# Shaping a nanobody against the helical face of ribonuclease VapC

The surface of ribonuclease VapC that this nanobody covers is made of neighbouring helices and the loops beside them. Leucines and aromatic side chains give it a hydrophobic character, and among them lie charged residues, most of them acidic.

Target sequence: MSVLFVLDASVTLAWCFEDEANAHALDILERLEEGEAVAPALWVLEVGNALLGAERRGRLTQAESTYFLELLRRLPIRIEETPHPRSWGEILSLARNHRLSTYGATYLDLAMRLGVPLATLDDALREAAVQCRVATL

Starting nanobody sequence: EVQLVESGGGVVQPGGSLRLSCAASGFSISEYWMYWYRQAAGIERELIASIAGDFLLIYVDSVKGRFTISRDNSENTMYLQMNSLRAEDTGLYYCAANKGARPGRHSYWGQGTLVTVSS

Folding the sequences together gives this model.
């Protein structure tokens, strides 16, 4: 499968929550019929943490979180490890330069290294991607 | 007005087949996560199958290999083909649609169609 884009957690969570769902997020999901997305390993933790937070606030049951994670496991999303030295080197520098968290910078760095678009609903990350000449979805 | 209308339920012998339809109006099923649920007497409604996009098909273990979910976007209709039916498949079958992929919380529900599997 060819790599189509880097998947940000914001798009993933829009698939889960009704009040965050939109036609754009669904369009991004449907692209996975023709290829794969790539996400950094921290995406797994970000999604898990968001689901846990939603459970604690009563937005989801544990059964609903489990079902959503099962749906994600069936999607063609490849996980890319981020080497420790890169996290404190290039990624930290990118975060400083574009006023991102290191989480956001990790996604942007991955999209730059792979030469593919970045799928995100986060405005700050989208703006940083434009500054770095990374196409966004 | 948004509606989901199930049809195709009926009485069938064990080992038989039925095909359920879920016709949607007021929205496009291509933009939604679509689901089939069933409810047996005295039991909570349970998710049995879902379809997202044109490719992601998920089934609970009790129906895998026997049931097939599909959709036809041009007719705005979802289907459930039920083969090798068993007595425990008896129940009221509902379709549901939601923009998010959350089981148990859906924007739209049908009224249900009754499936009875008996000798």
């Amino acid at each position: 499968m060819s790599v189509l884009f880097v998947l940000d957690a914001s798009v993933t969570l829009a698939w889960c929550f009704e009040d965050e769902a939109n036609a754009h997020a669904l369009d991004i999901l449907e692209r996975l019929e023709e290829g794969e997305a790539v996400a950094p390993a921290l995406w797994v933790l970000e999604v898990g943490n968001a689901l846990l937070g939603a459970e604690r606030r009563g937005r989801l049951t544990q059964a609903e979180s489990t079902y959503f994670l099962e749906l994600l496991r069936r999607l063609p999303i490849r996980i890319e490890e981020t080497p420790h030295p890169r996290s404190w080197g290039e990624i930290l520098s990118l975060a400083r330069n574009h006023r991102l968290s290191t989480y956001g910078a990790t996604y942007l760095d991955l999209a730059m290294r792979l030469g593919v678009p970045l799928a995100t609903l986060d405005d700050a990350l989208r703006e940083a991607a434009v500054q770095c000449r990374v196409a966004t979805l | 007005e948004v509606q989901l209308v199930e049809s195709g339920g009926g009485v069938v012998q064990p080992g038989g087949s039925l095909r359920l339809s879920c016709a949607a109006s007021g929205f496009s099923i291509s933009e939604y996560w679509m689901y089939w649920y069933r409810q047996a007497a005295g039991i909570e409604r349970e998710l049995i199958a879902s379809i997202a996009g044109d490719f992601l098909l998920i089934y609970v273990d009790s129906v895998k290999g026997r049931f097939t979910i599909s959709r036809d976007n041009s007719e705005n209709t979802m289907y459930l083909q039920m083969n090798s039916l068993r007595a425990e498949d008896t129940g009221l079958y509902y379709c549901a649609a939601n923009k998010g992929a959350r089981p148990g919380r859906h924007s739209y529900w049908g009224q249900g169609t009754l499936v009875t599997v008996s000798s």

Every structure and every effect on binding described here is computed, not measured. Residues are numbered sequentially along each chain, not by an antibody scheme. Each design makes one substitution in the parent sequence, meaning the best nanobody so far, and is compared with that parent. A substitution is carried forward only if it improves the prediction.

## CDR3 and the surface around target Cys16

R102I changes a CDR3 arginine that lies against the target's Cys16, Phe17 and Leu60. It also forms a hydrogen bond to the backbone of target Arg59, with the two positive charges close together. Predicted binding is stronger, and this design becomes the parent sequence. Ile102 contacts the target's Cys16 and Glu64. Relieving the charge repulsion while keeping a nonpolar contact probably outweighs the lost hydrogen bond.

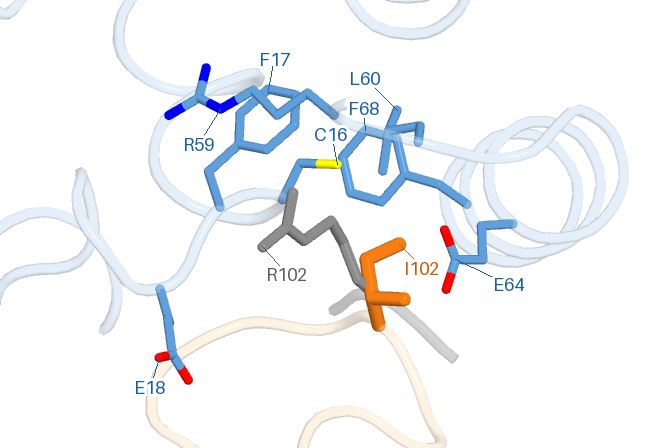
R102I, with the old side chain in gray, the new one in orange, and target residues including Cys16, Arg59, Leu60 and Glu64 in blue. These views use one predicted model apiece and draw its polar contacts as dashes; the text counts only contacts that most of the models share.

Next door, A101F puts an aromatic ring in place of an alanine that touches target Phe68 and shares a backbone hydrogen bond with target Trp15. The design comes out far behind in the prediction. The nanobody cannot be placed reliably on the target, so its new contacts are unknown. With the two backbones so close, there may be room for little more than a methyl group.

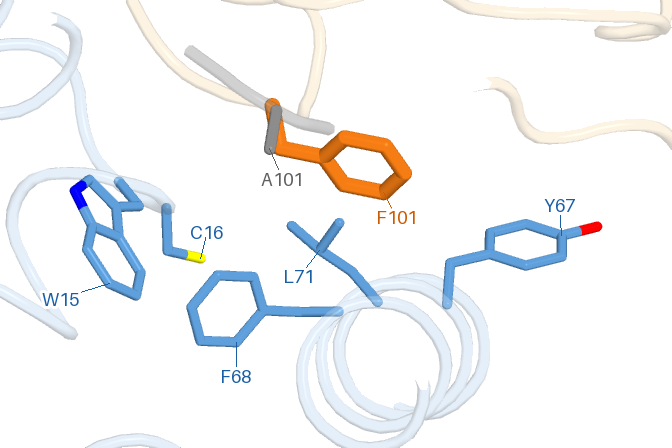
A101F beside the target's Trp15, Cys16, Tyr67, Phe68 and Leu71.

Farther along CDR3, R105P replaces an arginine that makes a salt bridge with target Glu64 and a hydrogen bond to the backbone of target Arg59. Predicted binding is about the same, so the parent sequence keeps Arg105. The proline only grazes target Glu18. Elsewhere, the nanobody's Phe55 and Leu56 gain contact with target Leu29, and its Ala101 adds a backbone hydrogen bond with target Cys16. These gains may offset the loss of the arginine's bonds.

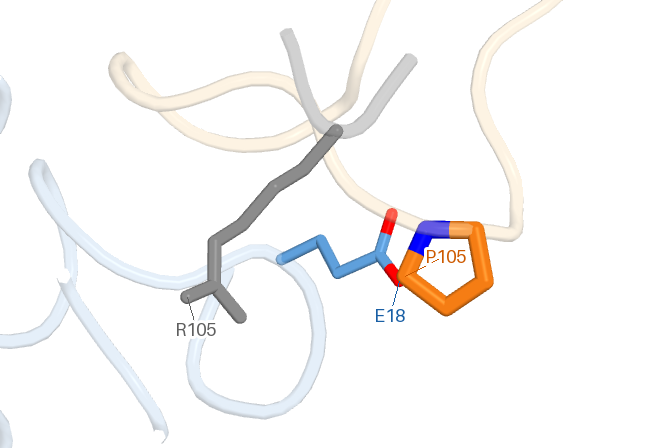
R105P near target Glu18, with the old nanobody laid onto the new pose.

I102H exchanges the isoleucine resting on the target's Cys16 and Glu64 for histidine. Predicted binding is much weaker, and no dependable arrangement of the complex emerges. Isoleucine and arginine both offer aliphatic carbons for packing, which a rigid, polar ring may be unable to mimic.

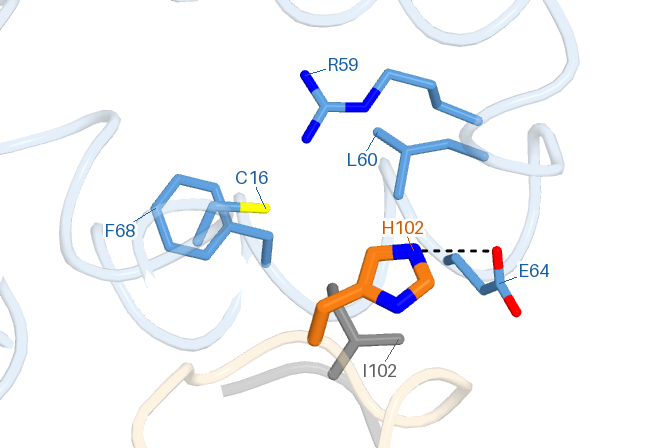
I102H among the target's Cys16, Arg59, Leu60, Glu64 and Phe68.

## The middle of CDR2 and the start of CDR3

In CDR2, F55D substitutes aspartate for a phenylalanine whose ring lies across the target's Glu30, Leu32, Glu33 and Leu75. In the prediction this design falls far behind its parent, and its position on the target is uncertain. A likely explanation is that it both removes a broad nonpolar surface and brings a negative charge up to the glutamates.

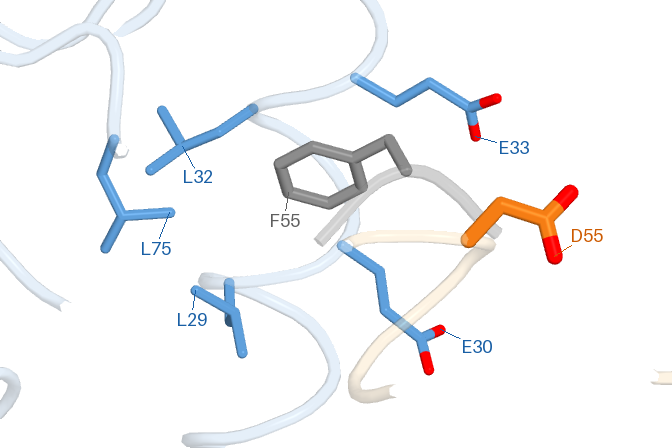
F55D laid onto the earlier design's pose, with the target's Leu29, Glu30, Leu32, Glu33 and Leu75.

L56F alters the adjacent leucine, which sits against the target's Leu71 and Leu75. Predicted binding is weaker. Phe56 contacts target Leu29 and Leu75 but no longer Leu71, and the nanobody's Phe55 loses its own contact with that Leu75. The larger ring seems to disturb its neighbour, a reminder that adjacent side chains can compete for the same surface.

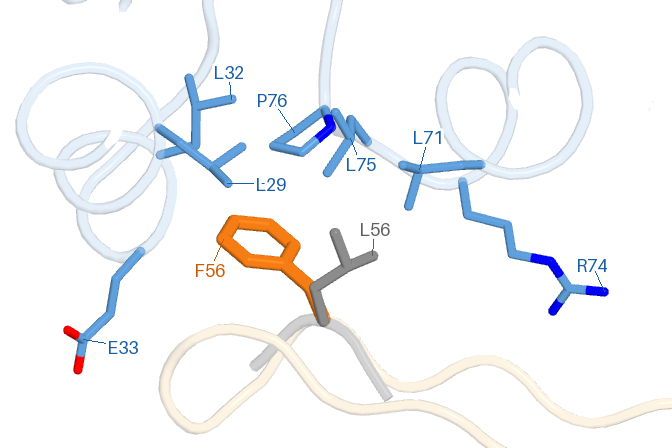
L56F with target residues including Leu29, Leu71 and Leu75.

Near the start of CDR3, N98K puts lysine in place of an asparagine that just brushes target Glu18. The design comes out behind in the prediction. A lysine near a glutamate could in principle form a salt bridge, but the modelled complex is too uncertain to show one or to explain the loss.

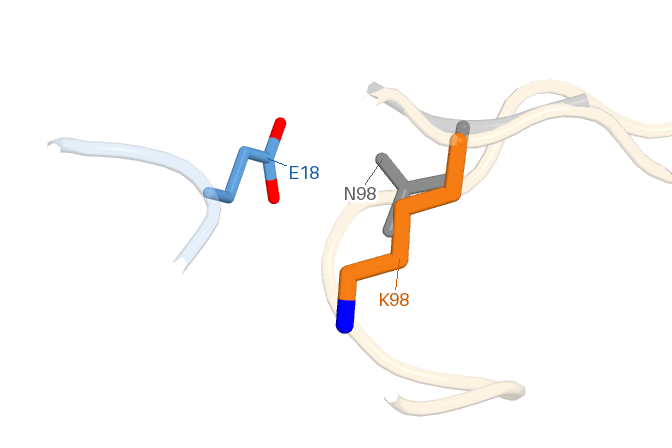
N98K next to target Glu18.

A101V places valine at the alanine that meets target Phe68 and bonds to the backbone of target Trp15. Predicted binding is far weaker, with no well-defined binding mode. Valine is much smaller than phenylalanine, yet both fare badly, which suggests a site too tight even for a small branched side chain. The parent sequence still carries only R102I.

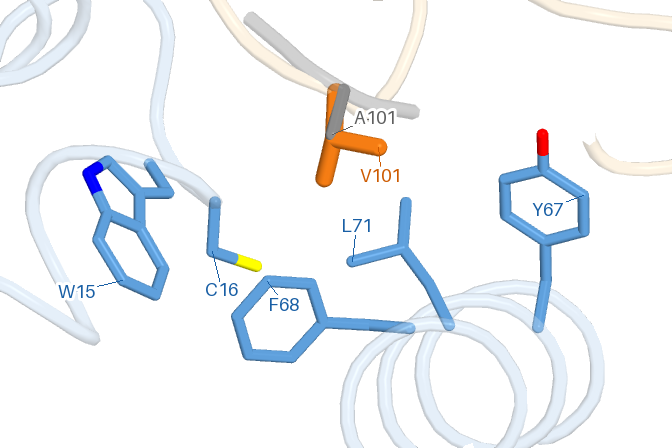
A101V beside the target's Trp15, Cys16, Tyr67, Phe68 and Leu71.

## CDR2 against the target helices

A52Y introduces tyrosine at a CDR2 alanine that scarcely reaches target Leu29. This design comes out ahead in the prediction and becomes the parent sequence. Tyr52 lies against the target's Leu26, Leu29 and Glu30 and forms a hydrogen bond to that glutamate. It appears to fill unused space, with a ring suited to the leucines and a hydroxyl suited to the acid.

Other contacts shift as well. The nanobody's Phe55 picks up target Leu29, its Ile58 picks up target Tyr67, and its Ala101 gains a backbone hydrogen bond with target Cys16. A salt bridge between nanobody Arg71 and target Glu30 is lost.

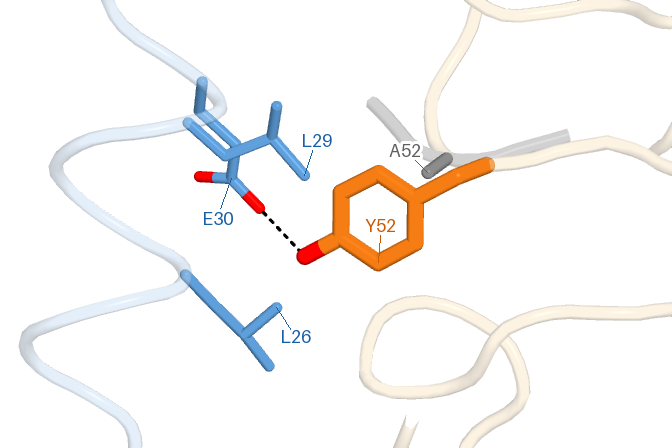
A52Y facing the target's Leu26, Leu29 and Glu30.

F55I swaps the phenylalanine, now against the target's Leu29, Glu30 and Glu33, for a branched aliphatic residue. The result is much weaker predicted binding. Ile55 touches target Glu33 and Leu75 but misses Leu29 and Glu30, and nanobody Lys99 loses contact with target Glu18. Hydrophobicity alone seems insufficient here, and the ring's reach and flat shape probably matter.

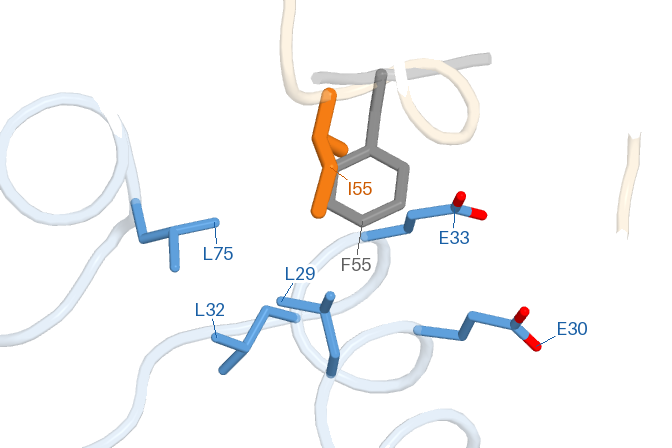
F55I with the target's Leu29, Glu30, Leu32, Glu33 and Leu75.

At the end of CDR2, I58P replaces an isoleucine nestled against the target's Tyr67, Leu71 and Arg74. The prediction puts this design far behind, without settling on a trustworthy complex. Proline lacks a backbone amide hydrogen and restricts the chain's geometry, so it may distort the strand as well as give up the isoleucine's packing.

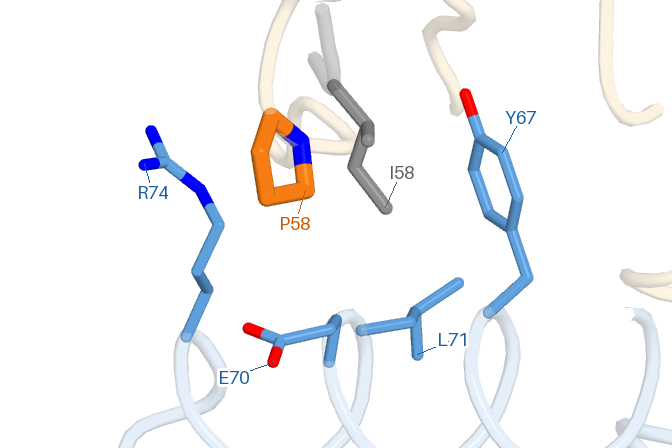
I58P opposite the target's Tyr67, Glu70, Leu71 and Arg74.

Y52R puts a positive charge where tyrosine covers the target's Leu26, Leu29 and Glu30 and bonds to the last of these. Predicted binding weakens, and Tyr52 stays. Arg52 forms a salt bridge with target Glu30, but its position no longer engages the leucines, and nanobody Phe55 slips off target Leu29 and Glu30. The charge pair apparently does not repay the lost packing.

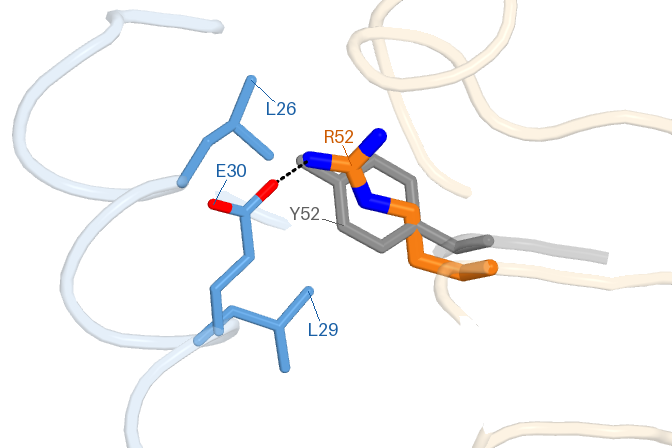
Y52R facing the target's Leu26, Leu29 and Glu30.

## The rim near target Glu18 and Arg74

S107G removes the side chain of a CDR3 serine that makes only glancing contact with target Glu18 in this parent. The design comes out level in the prediction and is not carried forward. Gly107 has no lasting contact with the target.

Around it, the loop trades interactions. Nanobody Ile102 gains packing against target Cys16 but loses its backbone hydrogen bond there and its contact with target Tyr67, which nanobody Pro103 takes up. The nanobody's Arg105 exchanges a hydrogen bond with target Glu18 for one to the backbone of target Arg59. These changes plausibly cancel out.

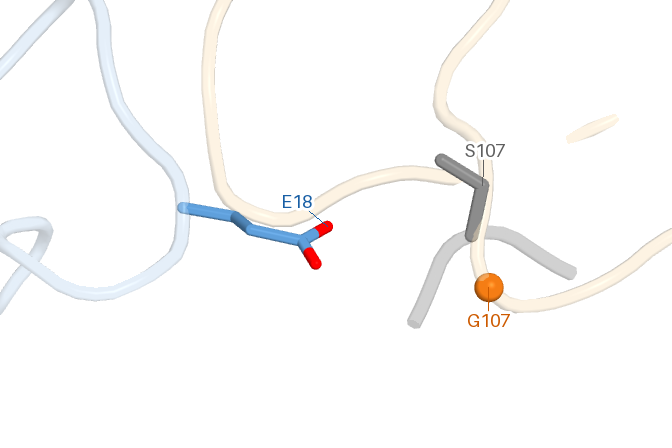
S107G near target Glu18.

L57V shortens a CDR2 leucine that lies just within reach of target Arg74. Predicted binding is essentially unchanged, and the parent sequence keeps Leu57. Valine makes the same marginal contact, so this position probably contributes little, even though both its neighbours are part of the interface.

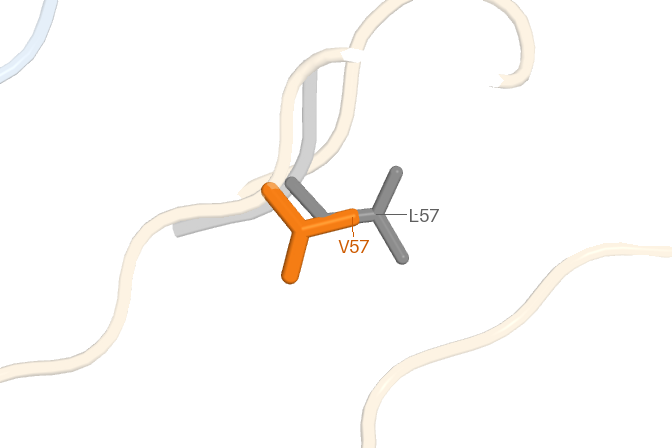
L57V, with no target residue close enough to be drawn.

## CDR1 and CDR2 along the helix bearing target Glu30

In CDR1, E31R reverses the charge of a glutamate that only skims target Leu26. Predicted binding is much stronger, making this design the parent sequence. Arg31 forms salt bridges with the target's Asp27 and Glu30, lies along its Leu26 and donates a hydrogen bond to the backbone of its Ala23. The gain probably comes from presenting a positive charge instead of a negative one to an acidic patch. Unlike arginine at position 52, it has almost no existing packing to sacrifice.

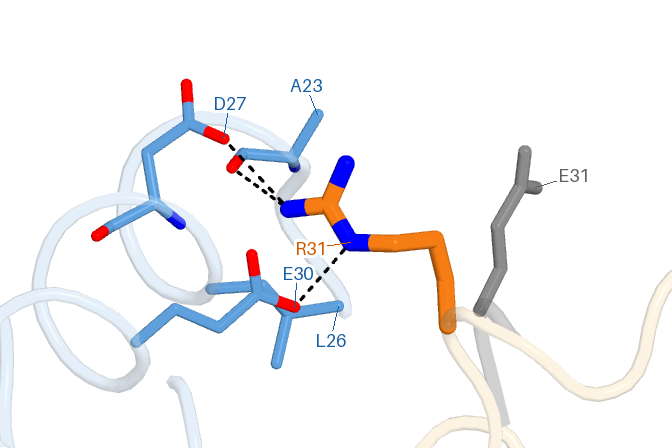
E31R with the target's Ala23, Leu26, Asp27 and Glu30.

F55I is now made in the parent containing Arg31, where the phenylalanine still rests on the target's Leu29, Glu30 and Glu33. The design comes out behind in the prediction. Ile55 again contacts target Glu33 and Leu75. The penalty is smaller than before, perhaps because Arg31 helps hold the same helix, but the preference for phenylalanine persists.

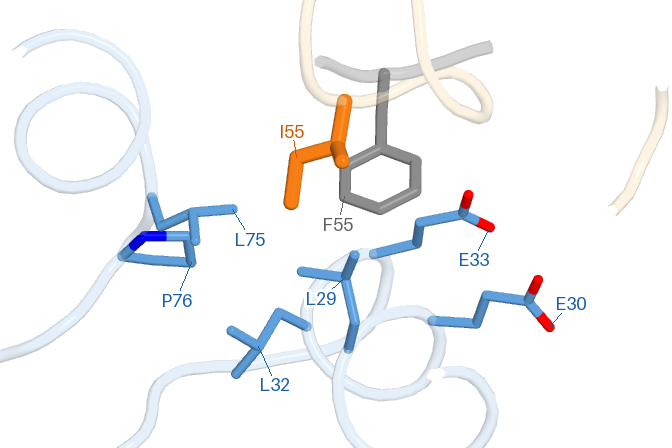
F55I with target residues including Leu29, Glu30, Glu33 and Leu75.

F55Y adds a hydroxyl to that same ring over the target's Leu29, Glu30 and Glu33. Predicted binding is weaker than the parent's, so Phe55 remains. Tyr55 bonds to the backbone of target Leu29 and still touches target Glu33, but the ring's other packing is gone. Nanobody Arg31 also loses its hydrogen bond to target Ala23. Accommodating the hydroxyl may shift the ring enough to cost more than the new bond provides.

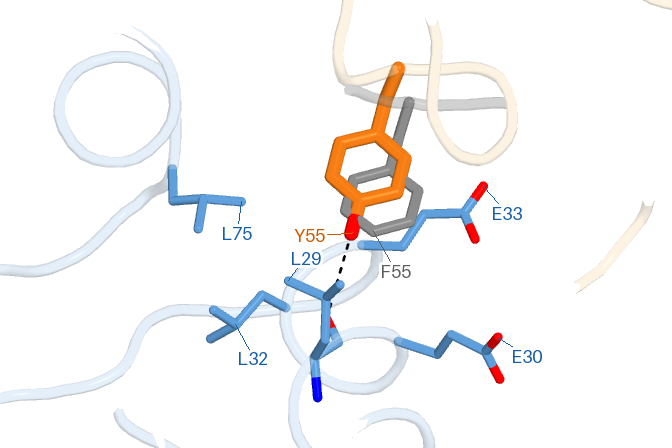
F55Y with the target's Leu29, Glu30, Leu32, Glu33 and Leu75.

## The interface as a whole

The best design in the series combines E31R, A52Y and R102I. It comes out far ahead of the starting nanobody in the prediction, and its interface is modelled with confidence.

Final nanobody sequence: EVQLVESGGGVVQPGGSLRLSCAASGFSISRYWMYWYRQAAGIERELIASIYGDFLLIYVDSVKGRFTISRDNSENTMYLQMNSLRAEDTGLYYCAANKGAIPGRHSYWGQGTLVTVSS

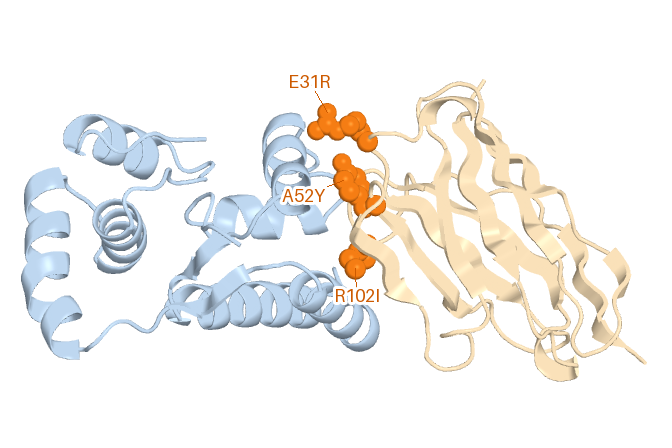
The whole final complex, with the target in pale blue, the nanobody in pale orange and the side chains that differ from the start as orange spheres.

Along the target helix from Ala23 to Glu33, the predictions favor side chains that suit both its acids and its leucines. On the nanobody, that means a long, positive arginine at 31, a tyrosine at 52 that packs and forms a hydrogen bond, and the plain aromatic ring of phenylalanine at 55.

Against the target's Tyr67, Leu71 and Leu75, the favored design keeps the aliphatic Leu56 and Ile58. The nanobody's Trp33, Leu47 and Ser50 also contact this surface, although no substitution tests them. In CDR3, the predictions favor a small alanine at 101 and a nonpolar isoleucine at 102, which together make backbone hydrogen bonds with the target's Trp15 and Cys16. The substitutions tried at nanobody positions 57, 105 and 107 make little difference.

The predictions argue against added bulk at 101, histidine at 102, lysine at 98, proline at 58, phenylalanine at 56, arginine at 52, and aspartate, isoleucine or tyrosine at 55. On this surface, they favor new salt bridges and hydrogen bonds when these come in addition to hydrophobic packing, and not at its expense.